# Mutating a nanobody against an AsnC/Lrp protein

The target is an AsnC/Lrp transcription regulator ligand binding domain-containing protein from unclassified Candidatus Bathyarchaeota.

Target sequence: MKAFVLLNTELGQEASIIEALDGVKEINAINSLYGIYDLIIEMEAESMDKIKEIVFNKVRRLEHVKSTITLLTYGEPIINE

Starting nanobody, numbered sequentially along the chain: QVQLVESGGGLVQAGGSLRLSCAASGYIDDFLLVGWFRQAPGKEREGVAAMIPQVGGTLYADSVKGRFTISRDKGKNTVYLQMDSLKPEDTATYYCAAAKVVTPEGLYDHWGQGTQVTVSS

This is the structural model for those sequences.
């Protein structure tokens, strides 16, 4: 199961977030984006539930992450509140 | 205003191949996502494949994974869907779609008019 996670971060904190996620095995890549979103994370895990768990427990809880949006299938969003 | 135009549909025998094209009137790198959807008569529209133009990331439906490939031509504002090992179940109208931003109301807000793909047994 493959997904992309869009992040908005506090200004200038992209590098600290990338470093904090280093070593998370389900994360294949983290890239900067132009435009409205700051970072995109490529993830791969055994299930949708596992991807949601990692986003909630390891990504959303990082200092300086303002918001996350998970694209799970063909770009359909799961919106974090 | 960006327009999306699909081409390359047609009639093909099972096991055959087709390549669909989606031409955009503007830069596709301005989109967060570009993707392909399909709808067969009497069925709901379903996602087939998507890509993220800025980074080249791709997503596929399980039913087409390993048979279909989404790609782009960087020198042109065109996204392709290469369809191999076609099955009668792939018969549908195929739509190109694009999204600039994710909202609670939906994602894809730019749509082409569709191209018909018919796979005969």
């Amino acid at each position: 199961m493959k997904a992309f996670v869009l992040l908005n971060t506090e200004l200038g904190q992209e590098a600290s977030i990338i470093e904090a996620l280093d070593g998370v095995k389900e994360i294949n890549a983290i890239n900067s984006l132009y435009g409205i979103y700051d970072l995109i994370i490529e993830m791969e895990a055994e299930s949708m539930d596992k991807i949601k768990e990692i986003v909630f427990n390891k990504v959303r809880r990082l200092e300086h992450v303002k918001s996350t949006i998970t694209l799970l299938t063909y770009g359909e969003p799961i919106i974090n509140e | 205003q960006v327009q999306l135009v699909e081409s390359g549909g047609g009639l093909v025998q099972a096991g055959g191949s087709l390549r669909l094209s989606c031409a955009a009137s503007g830069y596709i790198d301005d989109f967060l996502l570009v993707g392909w959807f399909r709808q067969a008569p009497g069925k709901e529209r379903e996602g087939v494949a998507a890509m993220i133009p800025q980074v080249g990331g791709t997503l596929y439906a399980d039913s087409v994974k390993g048979r279909f490939t989404i790609s782009r031509d960087k020198g042109k504002n065109t996204v392709y869907l290469q369809m191999d090992s076609l099955k009668p179940e792939d018969t549908a109208t195929y739509y190109c779609a694009a999204a600039k931003v994710v909202t609670p109301e939906g994602l894809y807000d730019h749509w082409g008019q569709g191209t018909q793909v018919t796979v005969s047994s």

All structures and effects on binding here are computed rather than measured.

## 1. L32F+L59R

L32 in CDR1 rests on target L6 and Y37, and L59 in CDR2 on target K2, F4 and Y74. Relative to the start, L32F+L59R is predicted to be very detrimental to binding. No reliable complex emerges, perhaps because arginine puts a charge against a largely aromatic patch.

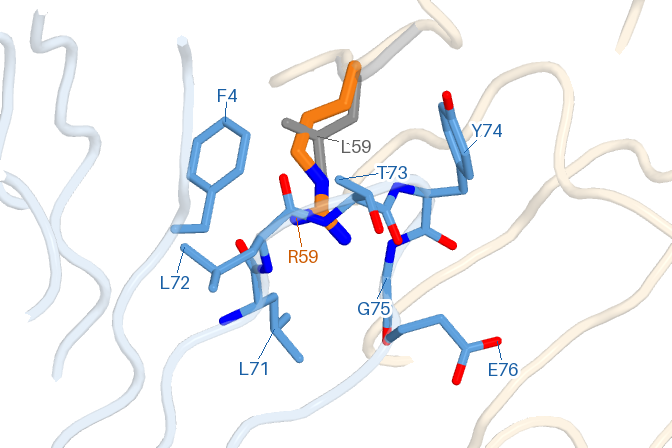
L59R overlaid on the earlier pose near target F4, L71 and Y74, with the old side chain gray, the new one orange and target residues blue. Throughout, dashed lines are the polar contacts of just the one model drawn; the text counts only contacts that most of the models share.

## 2. G57S+V102I

G57 in CDR2 grazes target F4, while V102 in CDR3 touches target I69 and P77 and hydrogen-bonds through its backbone to target Y37. Given G57S+V102I, the nanobody is predicted to bind worse. S57 now meets target F4 and I102 adds target L6 and L71, but binder L33 and V55 lose target L71 and I40, respectively. Extra bulk may unsettle the neighboring packing.

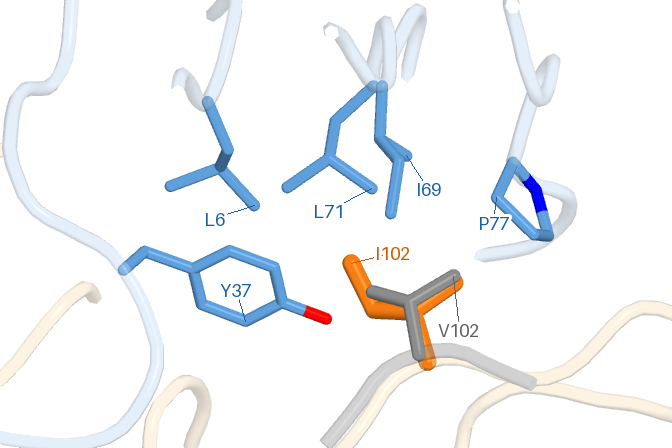
V102I beside target L6, Y37, I69, L71 and P77.

## 3. Q54Y+T103S

Q54 in CDR2 lies against target L33 and Y34, hydrogen-bonding to the latter's backbone; T103 in CDR3 brushes target I79. With Q54Y+T103S, the complex is predicted to be much less stable. Its geometry is uncertain, but I suspect tyrosine cannot reproduce the glutamine's hydrogen bond.

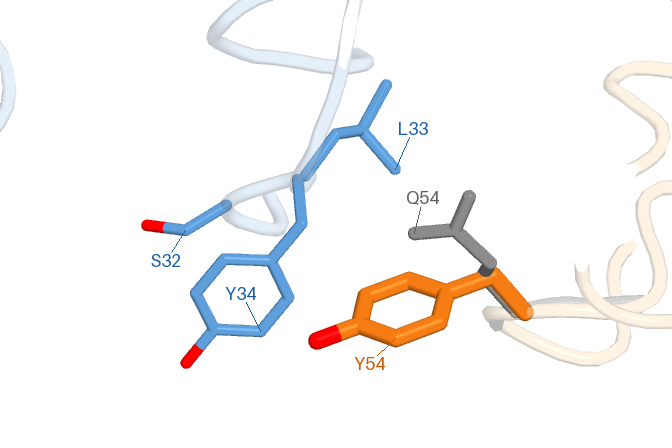
Q54Y beside target S32, L33 and Y34.

## 4. V101Q+P104E

In CDR3, V101 touches target I36 and P104 touches target I79. The computed verdict on V101Q+P104E is stabilizing, and this variant becomes the current lead. Q101 keeps target I36 and adds Y37, while E104 has no persistent partner. Glutamine's longer reach could explain the gain, as could freeing the loop from proline.

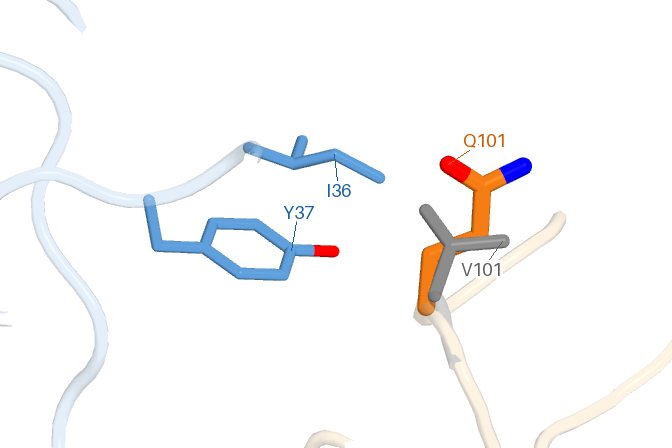
V101Q beside target I36 and Y37.

## 5. L32F+L107D

L32 sits on target L6 and Y37, and L107 in CDR3 on target G75 and P77. I read L32F+L107D as a predicted loss for binding. F32 adds target L71, but D107 makes no lasting contact, and binder L59, A61 and Q101 lose target K2, Y74 and Y37, respectively. Those losses may outweigh the new packing.

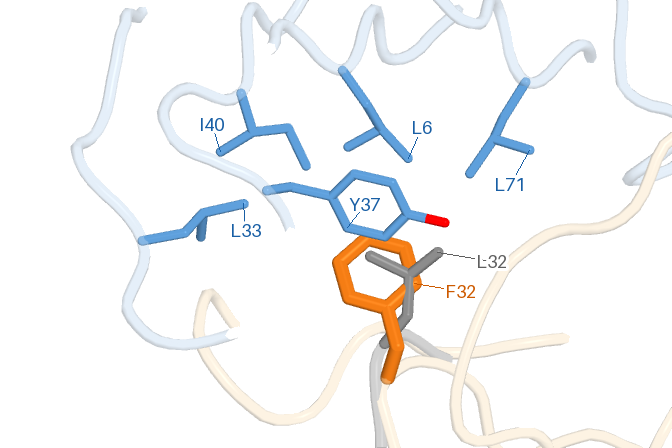
L32F among target L6, Y37, I40 and L71.

## 6. G56D+L107D

G56 in CDR2 has no regular contact with the target, whereas L107 covers target G75 and P77. G56D+L107D is predicted to be beneficial relative to the current lead, and both mutations carry forward. Neither aspartate holds onto the target. Binder L59 gains target L71 and L72 as it leaves target K2, and binder T58 loses its backbone hydrogen bond to that lysine. CDR2 may be settling differently, but the contacts do not clearly explain the gain.

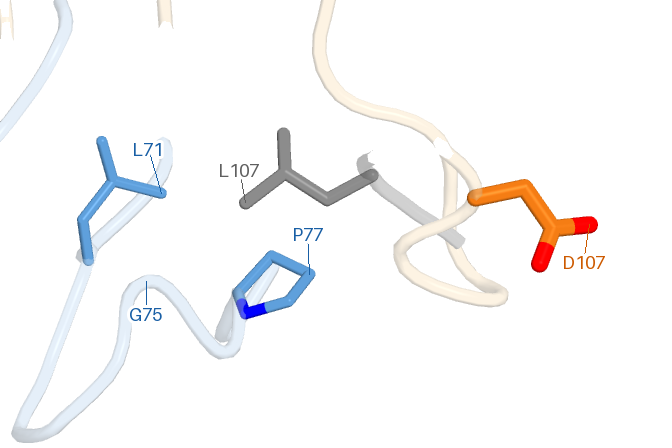
L107D near target L71, G75 and P77.

## 7. L32P+L59F

L32 contacts target L6 and Y37, and L59 now nestles among target F4, L71 and L72. If the binder takes L32P+L59F, it is expected to bind far worse. It finds no convincing placement. Proline could distort CDR1, or the rigid phenyl ring could fit poorly where leucine sat.

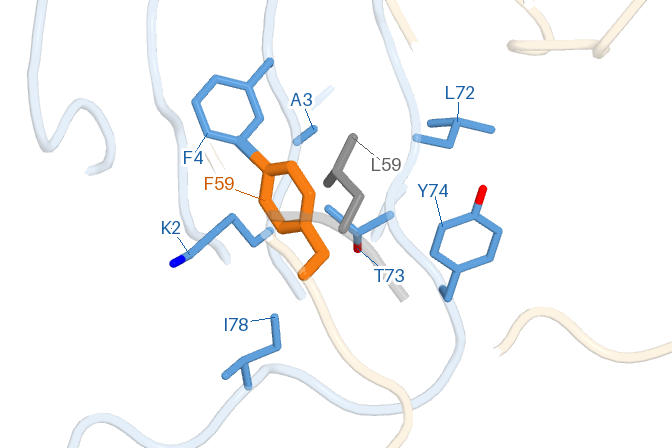
L59F near target K2, F4, L72 and Y74.

## 8. A50H+E104Y

A50 in CDR2 lightly touches target Y74 and G75, and in the current lead E104 leans on target I79. Assuming A50H+E104Y, the complex is expected to be far less stable. Without a trustworthy structure, my guess is that histidine needs more room than the alanine site offers.

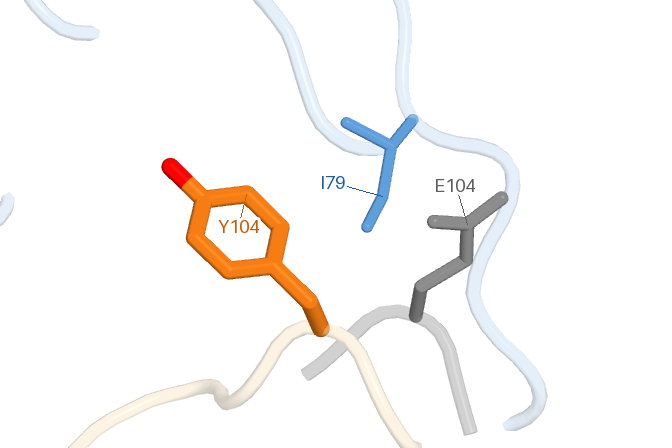
E104Y overlaid on the earlier pose beside target I79.

## 9. L33I+L59K

Binder L33 in CDR1 just reaches target L71, while L59 engages target F4, L71 and L72. For L33I+L59K, the prediction is strongly destabilizing, with no dependable binding mode. As with arginine, a charge at position 59 probably suits this greasy patch poorly.

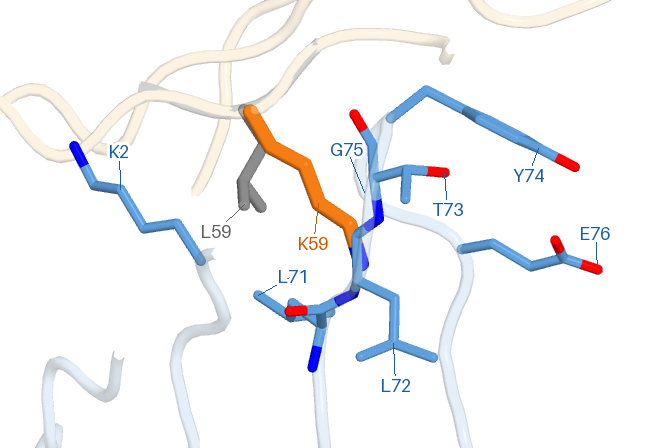
L59K overlaid on the earlier pose near target L71, L72 and Y74.

## 10. I52D+L59I

I52 in CDR2 presses on target F4 and I40, and L59 shares that phenylalanine. To my eye, I52D+L59I is a large predicted loss. The nanobody no longer docks convincingly. Burying aspartate against hydrocarbon is costly and is my first suspect, though isoleucine's branching may also matter.

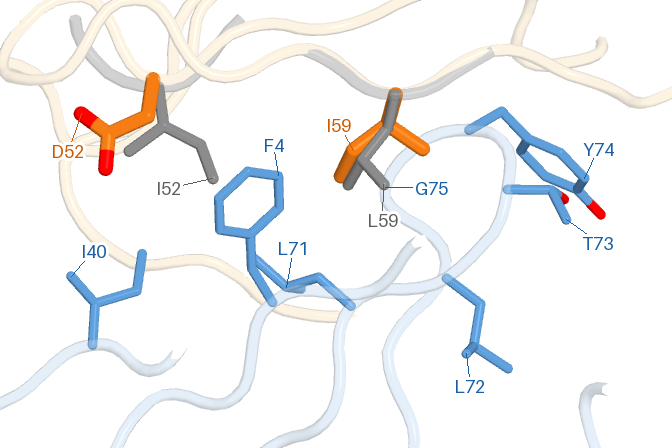
I52D+L59I overlaid on the earlier pose near target F4, I40 and L71.

## 11. A50G+I52W

A50 skims target Y74 and G75, and I52 lies across target F4 and I40. Against the current lead, A50G+I52W is computed to be highly detrimental to binding. No clear arrangement results. Tryptophan is hydrophobic but may be too large here, and glycine may loosen the base of CDR2.

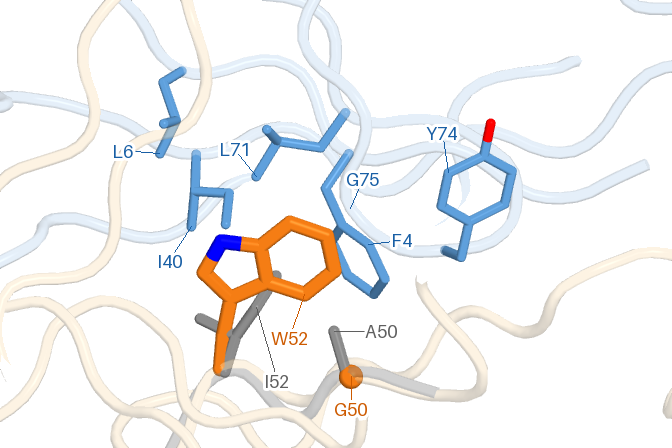
A50G+I52W overlaid on the earlier pose near target F4, I40 and Y74.

## 12. L32S+L33I

Binder L32 bridges target L6 and Y37, while its neighbor L33 grazes target L71. With L32S+L33I, the nanobody is predicted to bind worse. S32 keeps only target Y37, I33 remains marginal, and binder Q101 loses target I36 and Y37. Serine seems too small and polar to cover target L6.

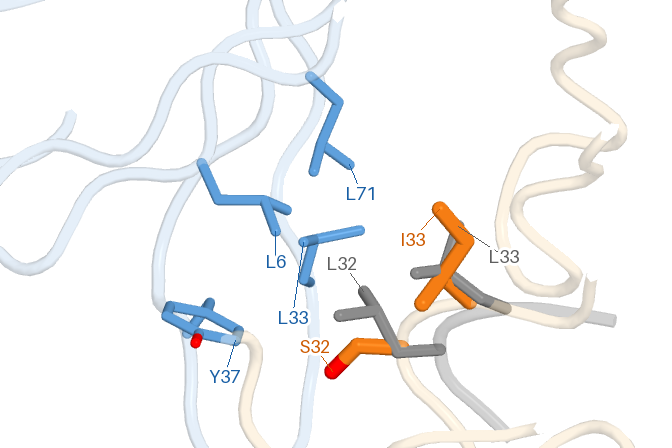
L32S+L33I beside target L6, Y37 and L71.

## 13. L32F+T103H

L32 again starts on target L6 and Y37, with T103 at the fringe of target P77 and I79. Once the binder acquires L32F+T103H, the modelled complex is more stable, making this the current lead. F32 keeps both partners and H103 only brushes target P77, while binder L59 loses target L72 and Q101 loses target Y37. The ring may fill its site better, but L32F also featured in the fifth variant's loss, so the gain may depend on binder H103 or D56.

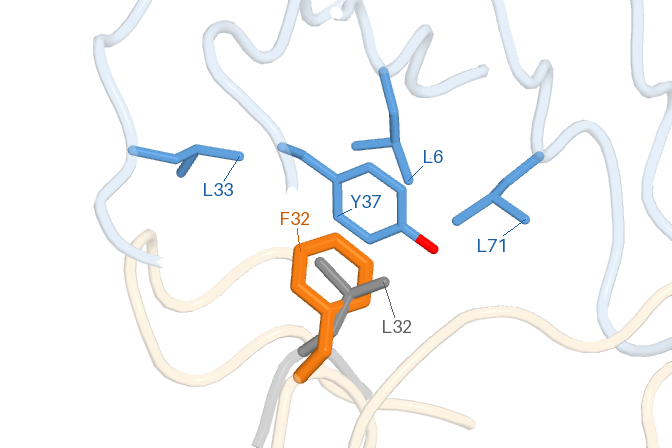
L32F beside target L6, L33, Y37 and L71.

## 14. L59Y+Y108R

L59 lies against target F4 and L71, and Y108 in CDR3 makes glancing contact with target Y74. The computed verdict on L59Y+Y108R is severely destabilizing, and the binder's position is unresolved. This echoes the phenylalanine variant, suggesting that rings fit position 59 badly, although neither mutation is tested alone.

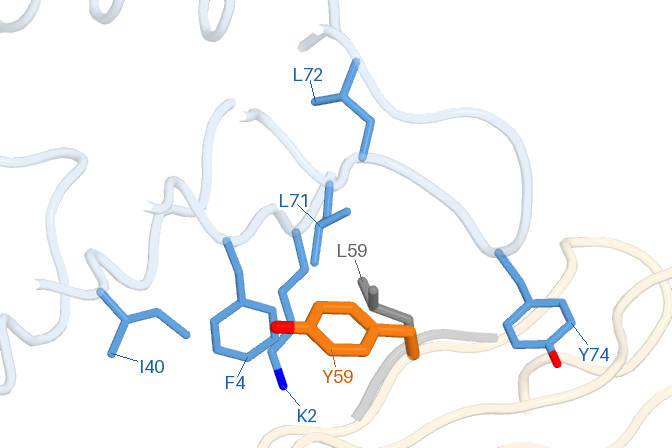
L59Y overlaid on the earlier pose near target F4, L71 and Y74.

## 15. F32K+Q54N

F32 covers target L6 and Y37, and Q54 hydrogen-bonds to the backbone of target Y34. I see F32K+Q54N as a major loss in predicted binding. There is no credible complex to inspect. Lysine brings charge to a hydrophobic site, and asparagine, one methylene shorter than glutamine, may miss the hydrogen bond.

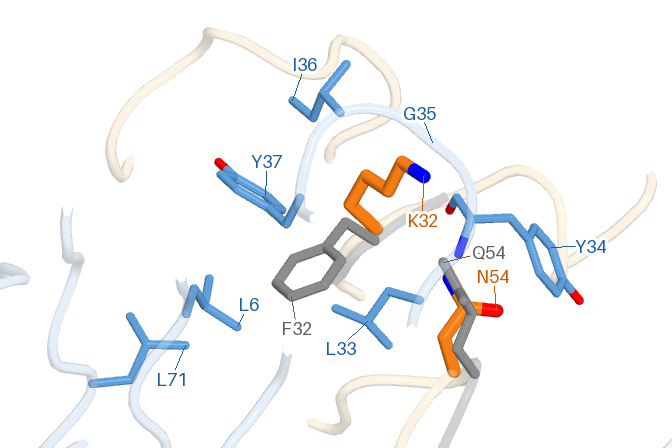
F32K+Q54N overlaid on the earlier pose near target L6, Y34 and Y37.

## 16. E104D+G106R

In CDR3, E104 rests on target I79 and G106 skirts target P77. E104D+G106R is expected to be very harmful to binding compared with the current lead. D104 only grazes target P77 and I79, and R106 finds no stable partner. Binder L33 gains target G75, but F32 loses target Y37. Shortening the acid or replacing a flexible glycine may shift the loop enough to disturb CDR1 packing.

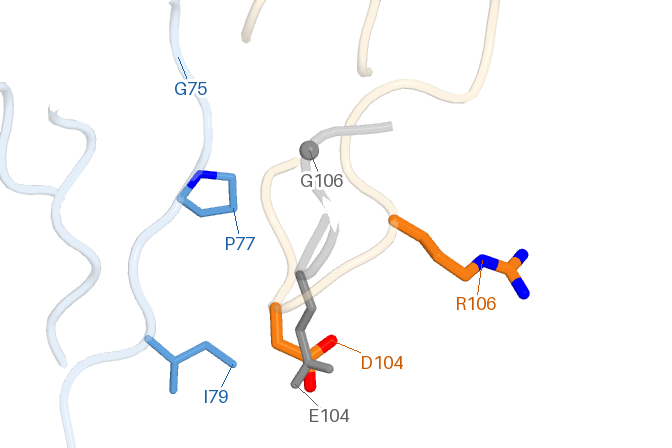
E104D+G106R near target G75, P77 and I79.

## 17. A50P+Y108F

In the current lead, A50 sits against target Y74, which binder Y108 touches only lightly. Given A50P+Y108F, the nanobody is predicted to bind much worse. The interface is undefined. I suspect proline's backbone constraint more than the missing hydroxyl, though the two cannot be separated.

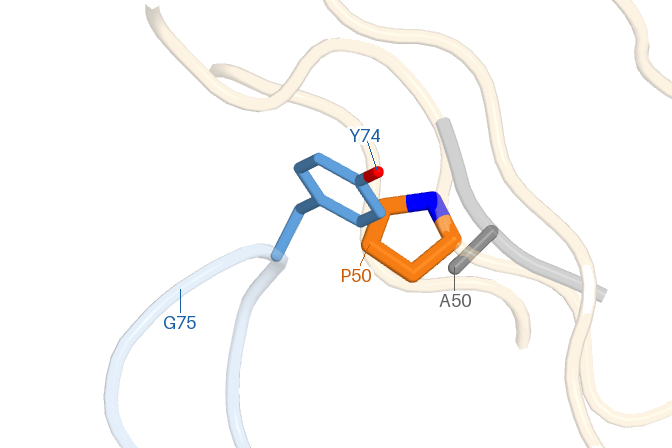
A50P overlaid on the earlier pose beside target Y74 and G75.

## 18. A50P+T58D

A50 contacts target Y74, while T58 in CDR2 hardly reaches target K2 and F4. With A50P+T58D, the complex is expected to be far less stable. Again no reliable structure forms. The shared proline is the simplest explanation, but aspartate could contribute.

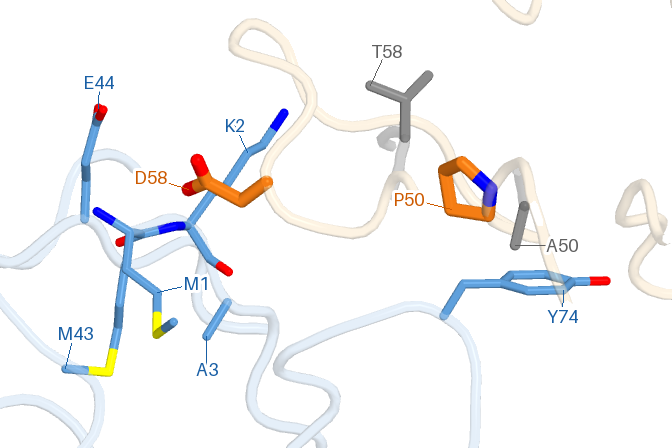
A50P+T58D overlaid on the earlier pose near target K2, E44 and Y74.

## The final design and what the target wants

The best design is variant 13, which carries L32F+G56D+V101Q+T103H+P104E+L107D. It is predicted to bind far better than the start, with a confidently modelled interface.

Final sequence: QVQLVESGGGLVQAGGSLRLSCAASGYIDDFFLVGWFRQAPGKEREGVAAMIPQVDGTLYADSVKGRFTISRDKGKNTVYLQMDSLKPEDTATYYCAAAKQVHEEGDYDHWGQGTQVTVSS

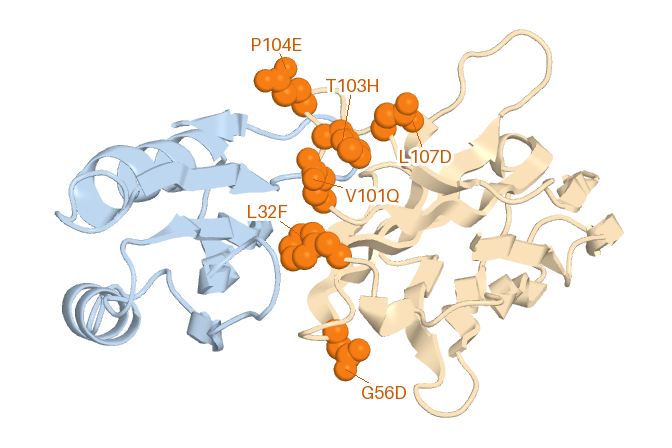
The whole final complex, with the target pale blue, the binder pale orange and side chains that differ from the start as orange spheres.

The predictions favor well-fitted hydrophobic side chains over the target's strands: binder F32 on target L6 and nearby Y37, I52 on target F4 and I40, V55 on target N31 and I40, L59 on target F4 and L71, and V102 on target I69, L71 and nearby P77. Binder A50 and framework F37 meet target Y74. Hydrogen bonds tie down the target's loops, from binder Q54 to the backbone of target Y34, and from the backbones of binder V102 and W36 to target Y37 and Y74, respectively.

Polar or charged residues are accommodated at binder positions 56, 101, 103, 104 and 107, with the long side chains of Q101 and E104 reaching target I36 and I79. The predictions argue against charge at 32, 52 or 59, proline at 32 or 50, serine at 32, extra bulk at 50, 52 or 102, and replacing Q54 or L59. Because every variant pairs two mutations, these preferences remain inferences, but together they favor preserving the CDR2 contacts and varying the edges of the interface.